The target is a polyhydroxyalkanoic acid system protein from Pseudobdellovibrionaceae, possibly a single domain of the full protein.

Target sequence: MPKVTIDHKSTLSPQDAFAKIKTFFESDQDIRRLDPNLTCSFVEAQLRGKATGKQFKADISVSGVGAGSLVNVVVDLPLLLTPLKGKIQETIQKKLSKYVT

The starting design is an 85-residue minibinder: NSFAKLDRFSILSILEWLYEEMKDDPELLEKVYEFLEGAREYFEGSEEKRENPAFFRELERWMENPPRNREELKEMIEALRRRLQ

Predicted starting complex, target first:
Amino acid sequence: MPKVTIDHKSTLSPQDAFAKIKTFFESDQDIRRLDPNLTCSFVEAQLRGKATGKQFKADISVSGVGAGSLVNVVVDLPLLLTPLKGKIQETIQKKLSKYVT
Amino acid sequence: NSFAKLDRFSILSILEWLYEEMKDDPELLEKVYEFLEGAREYFEGSEEKRENPAFFRELERWMENPPRNREELKEMIEALRRRLQ
Repeated sequence: MPKVTIDHKSTLSPQDAFAKIKTFFESDQDIRRLDPNLTCSFVEAQLRGKATGKQFKADISVSGVGAGSLVNVVVDLPLLLTPLKGKIQETIQKKLSKYVT
Repeated sequence: NSFAKLDRFSILSILEWLYEEMKDDPELLEKVYEFLEGAREYFEGSEEKRENPAFFRELERWMENPPRNREELKEMIEALRRRLQ
């Protein structure tokens, strides 16, 4: 199974970064265009989340690094999306850079 | 569990995503081609194809004569959407 792993450093606190990424996964129209059936669950106390759809599944975690944070997103893709793996990775990286500064 | 089997809704969603996400990207049509050729191995001989012949006949027609620009990709998407029924 192809996997996309994104590690994104942020200057935001872990709690603030988590809030931003939660909002991204819950409301972003571009990600929902890719997978309209996407459902999300988040555990704020653990700074962890999951997004599950027909096209992909994502595991999200946020941890502290100095005064900032590290956002880790691991996406599991079906084999049929292998040709798009790089574009999906680029899209997620761009969104994280935009929303989780 | 794993991902749902490939179905016509998933194919269309991915094409629509490419159409919007890569609207200014010169590699748009190449990525559409790569996706569809990879997807062929998954839908050929599948129950989804057998149960939805109009959709997959239309899809294969477009794969034989691919869209030459973004406007033709939109035409393809609309034609496939009409076949979701």

The site on the target includes a strand-and-loop region (M1, G53 to K57, D76 to P78), a largely hydrophobic helical stretch (L80, L81, P83, L84, K87, I88, T91) and a flank formed by D30, R33, L34 and P36. The binder meets it with its N-terminal loop and first two helices. All structures and effects here are computed, so each outcome reflects a prediction about the interface and not an assay. Each round edits the binder and is compared with the baseline, the best design up to that point.

Round 1 makes N1→D, I14→V and E34→Q, and predicted affinity increases. In the binder's first helix, V14 keeps the contact with target L81 but gives up the one with target Q55, whose backbone gains a hydrogen bond in this model or which bonds to the backbone of binder S10. Binder D1 only grazes the target, and Q34 eases away from target P83. The smaller valine may let the helix settle, but the edits cannot be credited separately. All three enter the baseline.

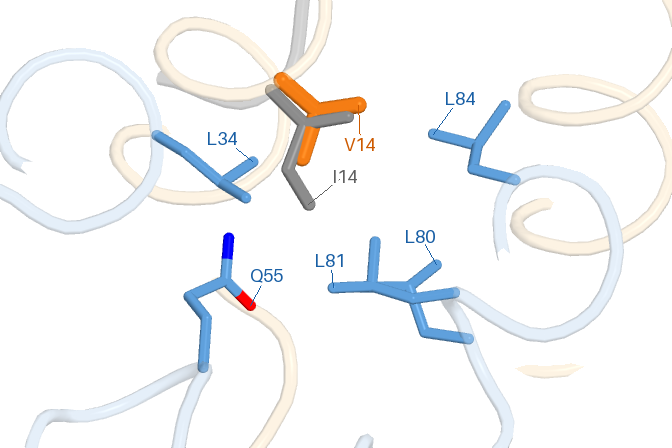
I14→V near target L34, Q55, L80, L81 and L84, with the old side chain gray, the new one orange and target residues blue. Here and below, any dashes link polar atoms that lie close in one sampled model; a bond that most other predictions lack is treated as absent in the text.

Round 2 tries L18→K and M22→F, with a strongly negative predicted effect. In the baseline, these first-helix residues rest on target L84 and K87, respectively. The variant cannot be placed confidently, so its contacts are unknown. A charge facing leucine and a rigid ring replacing flexible methionine are both plausible causes. Neither edit is kept.

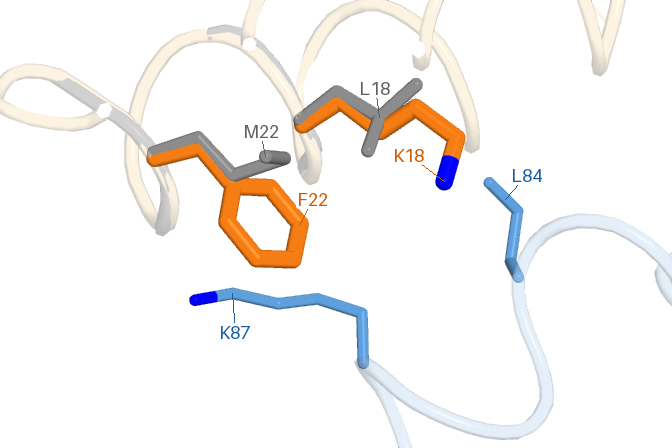
M22→F and L18→K, overlaid on the earlier design's pose beside target L84 and K87.

Round 3 changes S13→N alone and scores above the baseline. The first-helix serine only brushes target R33, L34 and P36, whereas asparagine packs against P36. Binder L6 also gains contact with target K54 and P78, while binder A4 leaves K54. A slightly longer polar side chain seems to suit this flank, and N13 is carried forward.

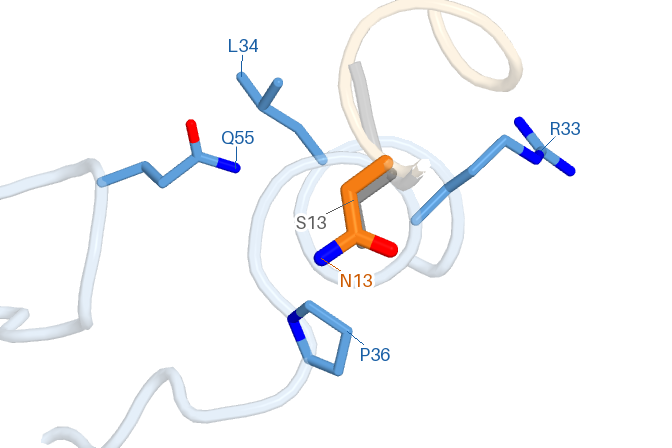
S13→N with target R33, L34, P36 and Q55.

In round 4, D7→I, F35→N and A39→L together lower predicted affinity sharply. No reliable pose emerges, but the baseline shows what is removed: a salt bridge from binder loop residue D7 to target K54, and the second-helix ring of F35 lying on target L80 and L84. Leucine also adds bulk where A39 just reaches target L80. Any of these could be responsible, and the baseline stands.

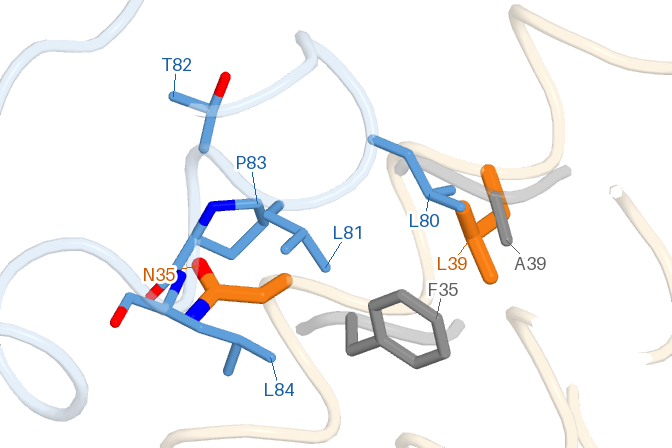
F35→N and A39→L, superimposed on the earlier design's pose near target L80, L81, T82, P83 and L84.

Round 5 combines A4→P, E16→D and E21→Q, and the predicted effect is neutral. Binder E21 hydrogen-bonds to target T91 but sits near the like charge of target D30; Q21 instead hydrogen-bonds to D30. Binder P4 reaches target K54, and D16 stays on target R33. However, the binder's second helix loses some packing on target L80 and L84, so gains and losses may cancel. The edits are set aside.

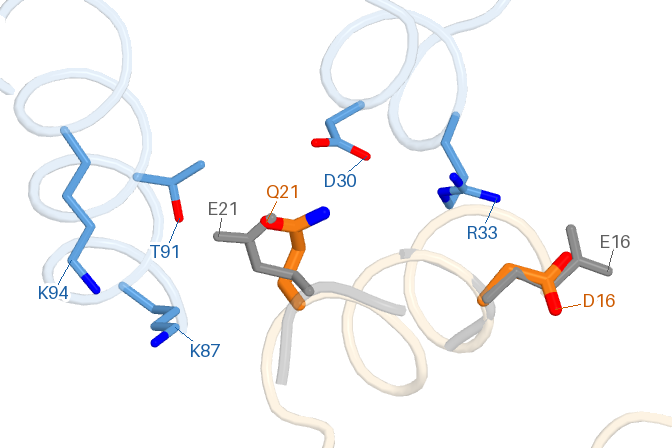
E21→Q and E16→D with target D30, R33, K87, T91 and K94.

Round 6, with F3→W, L6→M and E16→V, scores far below the baseline. Binder F3, in the N-terminal loop, nestles among target M1, Q55 to K57 and D76 to P78. Tryptophan keeps most of these neighbors, trading M1 for K54, while binder M6 and V16 touch the same residues as their predecessors. The contacts do not explain so large a drop, though a poorer fit of the bigger ring is possible. The variant is dropped.

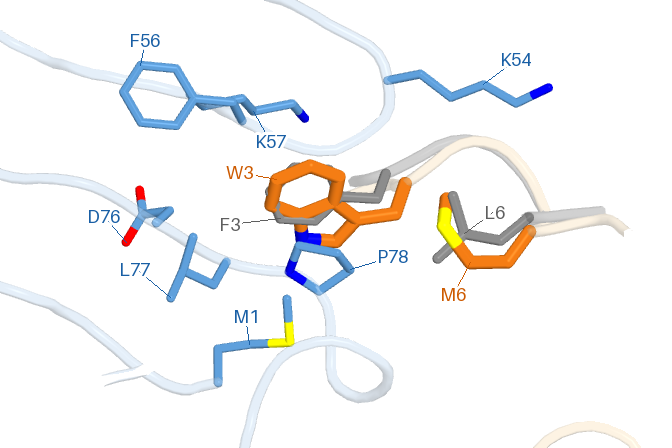
F3→W and L6→M among target M1, K54, F56, K57, D76, L77 and P78.

Round 7 reverses a charge with E41→R, leaving predicted affinity about the same. Neither side chain at this second-helix position makes steady contact with the target. Neighboring binder Y42 comes off target L80 at no evident cost. The baseline keeps E41.

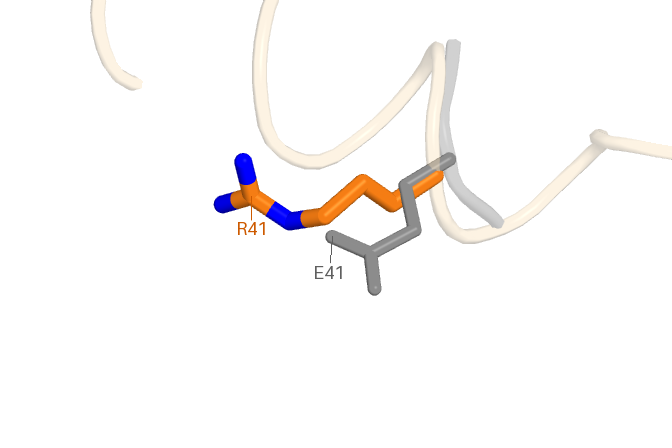
E41→R, with no target residue near enough to draw.

Round 8 pairs L6→Q with E21→Q, and the predicted effect is positive. Binder Q6 still packs on target P78 and L80, and its amide adds a hydrogen bond to the backbone of target K54, which leucine's side chain cannot make. Binder F3 now touches K54 too. Binder Q21 again replaces a likely repulsion from target D30 with a hydrogen bond. The neutral result of round 5 hints that Q6 matters more, but neither edit is tested alone. Both join the baseline.

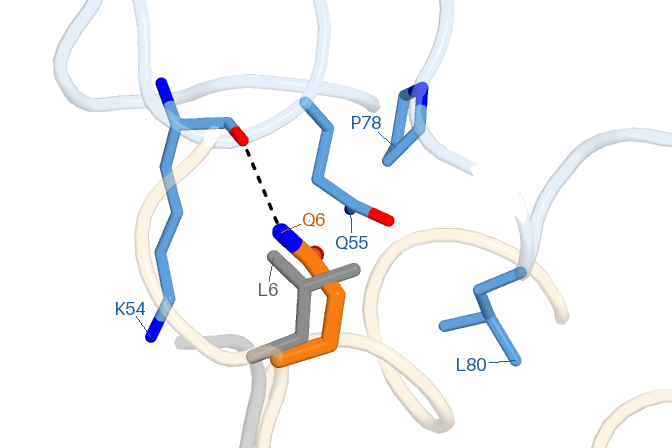
L6→Q beside target K54, Q55, P78 and L80.

Round 9 applies E41→R and N69→S and scores level with the baseline. Binder position 41 and loop position 69 have no steady target contact before or after, which probably explains the indifference. Neither edit is adopted.

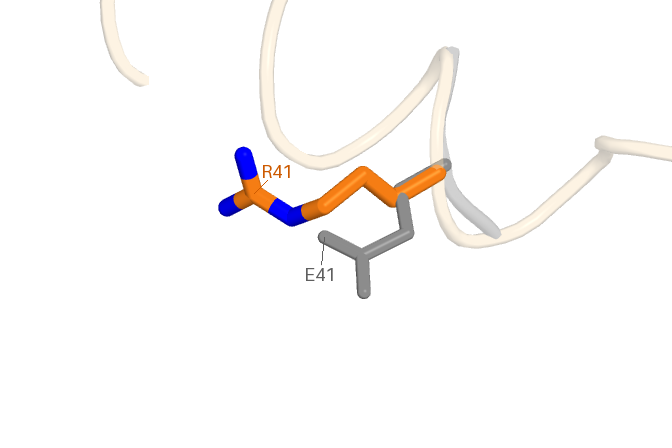
E41→R, too far from the target for any of its residues to appear.

With N13→A in round 10, predicted affinity decreases. Alanine loses the packing on target P36 and only skims target R33, L34 and Q55. This agrees with round 3: asparagine outperforms both smaller residues, probably because it reaches the proline more fully. N13 stays.

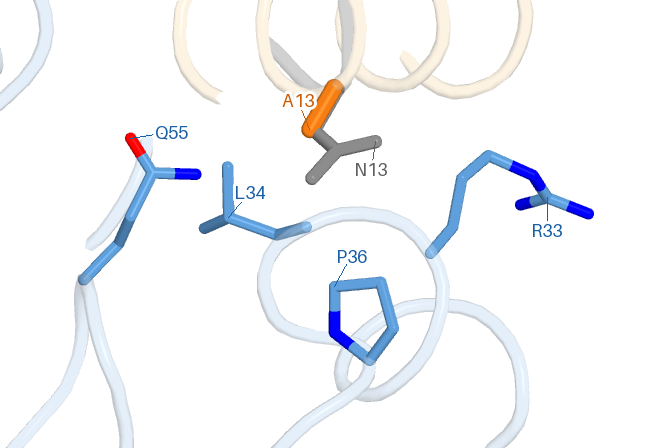
N13→A with target R33, L34, P36 and Q55.

Round 11 tests Q21→M, and the predicted effect is negligible. Methionine lies against target D30 without the hydrogen bond, while nearby contacts reshuffle: binder W17, for example, gains target L84 and loses T91. The bond to D30 therefore looks dispensable, and any benefit at this position may come from removing the negative charge. The baseline retains Q21.

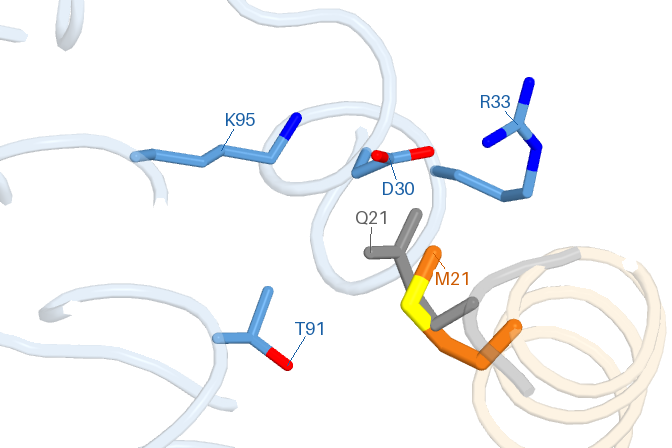
Q21→M near target D30, R33, T91 and K95.

Round 12 takes A4→P on its own, with no appreciable change in predicted affinity. Proline gives the binder's loop a contact with target K54 that alanine lacks, while farther along, binder Q21 parts from target D30. An added contact does not necessarily improve an interface, and A4 remains.

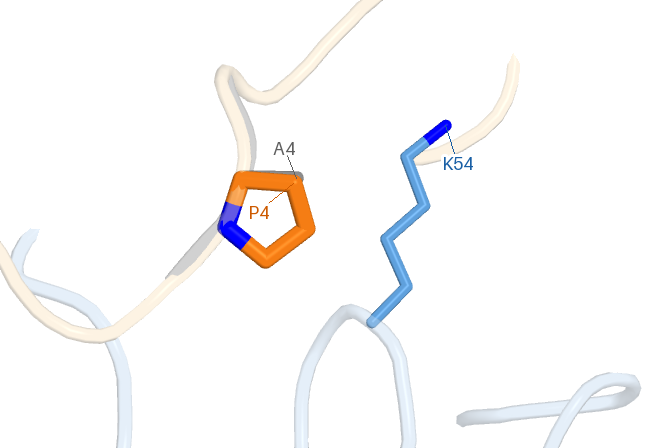
A4→P next to target K54.

Round 13 introduces F3→L and V14→Y, and predicted affinity falls steeply. Binder L3 loses target K54 and D76. Binder Y14 spreads from target L81 onto L34, Q55 and L80, hydrogen-bonding to Q55. Meanwhile, binder Q6 and D7 lose their bonds to target K54, although A4 gains a backbone bond there, and N13 leaves target P36. The tyrosine may prop the helix away, or the leucine may anchor the loop poorly. Both are discarded.

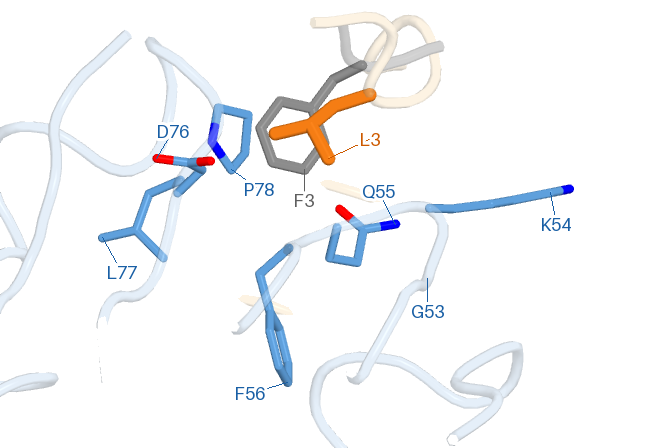
F3→L among target G53, K54, Q55, F56, D76, L77 and P78.

For round 14's F3→W, S10→W and W17→L, the predicted effect is strongly negative. The pose shifts, and binder W3 loses target K57 and D76 to P78. In the first helix, W10 presses on target L34, Q55, P78, L80 and L81, where serine made only light contact. Binder L17 keeps target L34 and adds R33, but misses K87, I88 and T91, which the tryptophan spanned. Binder Q6 and D7 again lose their bonds to target K54. Moving bulk around this way appears to spoil the fit, and the baseline holds.

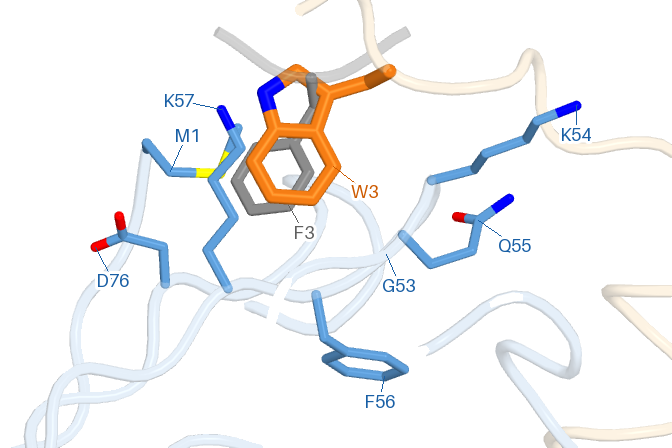
F3→W with target M1, G53, K54, Q55, F56, K57 and D76.

Round 15 makes Q6→M, S10→A and D25→R and scores below the baseline. Binder M6 keeps the packing on target P78 and L80 but not the hydrogen bond to K54, and binder D7's salt bridge also disappears. Binder A10 rests on target Q55. In the loop after the binder's first helix, R25 pairs with target E90 but puts a positive charge beside K87, the aspartate's former partner. Poorer pairing with both lysines is a reasonable explanation. None of the edits is retained.

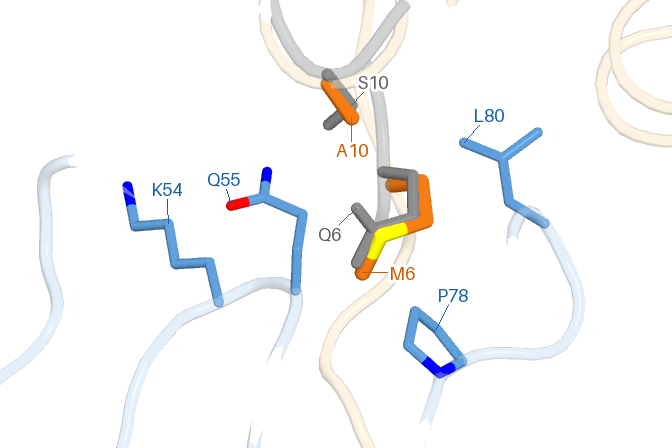
Q6→M and S10→A beside target K54, Q55, P78 and L80.

Round 16 brings Q6→N, S10→D and N13→E, and predicted affinity decreases greatly. The pose is too uncertain to read contacts from. Asparagine may be too short to bond to the backbone of target K54, and the new acids would lie near target L80 and P36, where burying a charge could be costly. The baseline is unchanged.

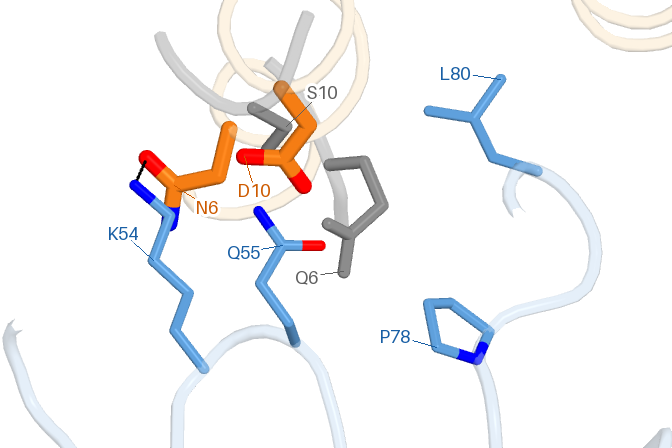
Q6→N and S10→D near target K54, Q55, P78 and L80.

Round 17 combines F3→I, Q6→R and E16→T, scoring far below the baseline. Branched I3 merely grazes target G53, K54 and P78, giving up the phenylalanine's broad packing. Binder R6 keeps target P78 but loses L80 and the hydrogen bond to K54. Binder T16 settles on target R33. The loosened N-terminal loop is the likeliest cause, and these edits are not kept.

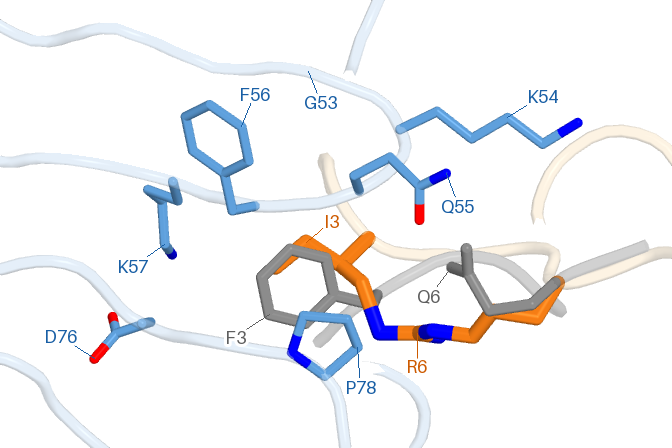
F3→I and Q6→R among target G53, K54, Q55, F56, K57, D76 and P78.

The best design overall comes from round 8 and carries N1→D, L6→Q, S13→N, I14→V, E21→Q and E34→Q. It scores far above the starting design, with a confidently predicted interface.

Final sequence: DSFAKQDRFSILNVLEWLYEQMKDDPELLEKVYQFLEGAREYFEGSEEKRENPAFFRELERWMENPPRNREELKEMIEALRRRLQ

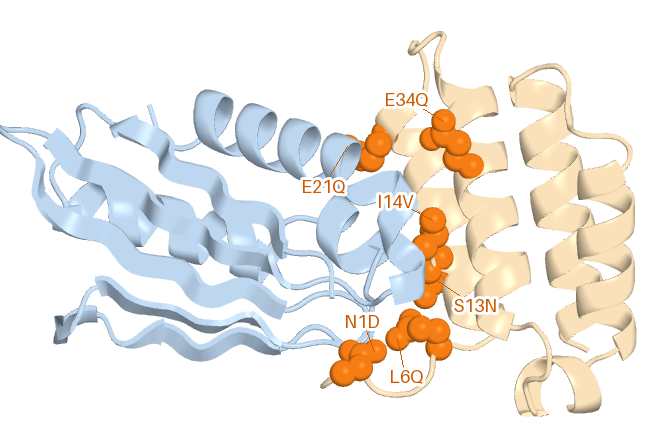
The whole final complex, with the target pale blue, the binder pale orange and side chains that differ from the start shown as orange spheres.

Against this target, the predictions favor a binder loop with phenylalanine at position 3, seated among target M1, K54 to K57 and D76 to P78. Every variant replacing it fares much worse, although each carries other edits. Beside it, glutamine at 6 bonds to the backbone of target K54, and aspartate at 7 pairs with that lysine's charge.

Along the binder's helices, the favored arrangement has small residues at 10 and 14, asparagine at 13 against target P36, and tryptophan at 17 spanning target L34, K87, I88 and T91. Hydrophobic L18 and F35 cover target L84 and L80, while M22 and the acidic D25 meet target K87. Binder position 21, near target D30, accepts either of the uncharged residues tried, glutamine or methionine. Of these preferences, only that for asparagine at 13 rests on a gain and a loss from single edits.

The predictions argue against shrinking binder position 13 and, less directly, against large rings at 10 and 14, polar or charged residues facing the target's leucines, and a positive charge beside target K87. The edits tried at binder positions 4, 41 and 69 offer no predicted gain.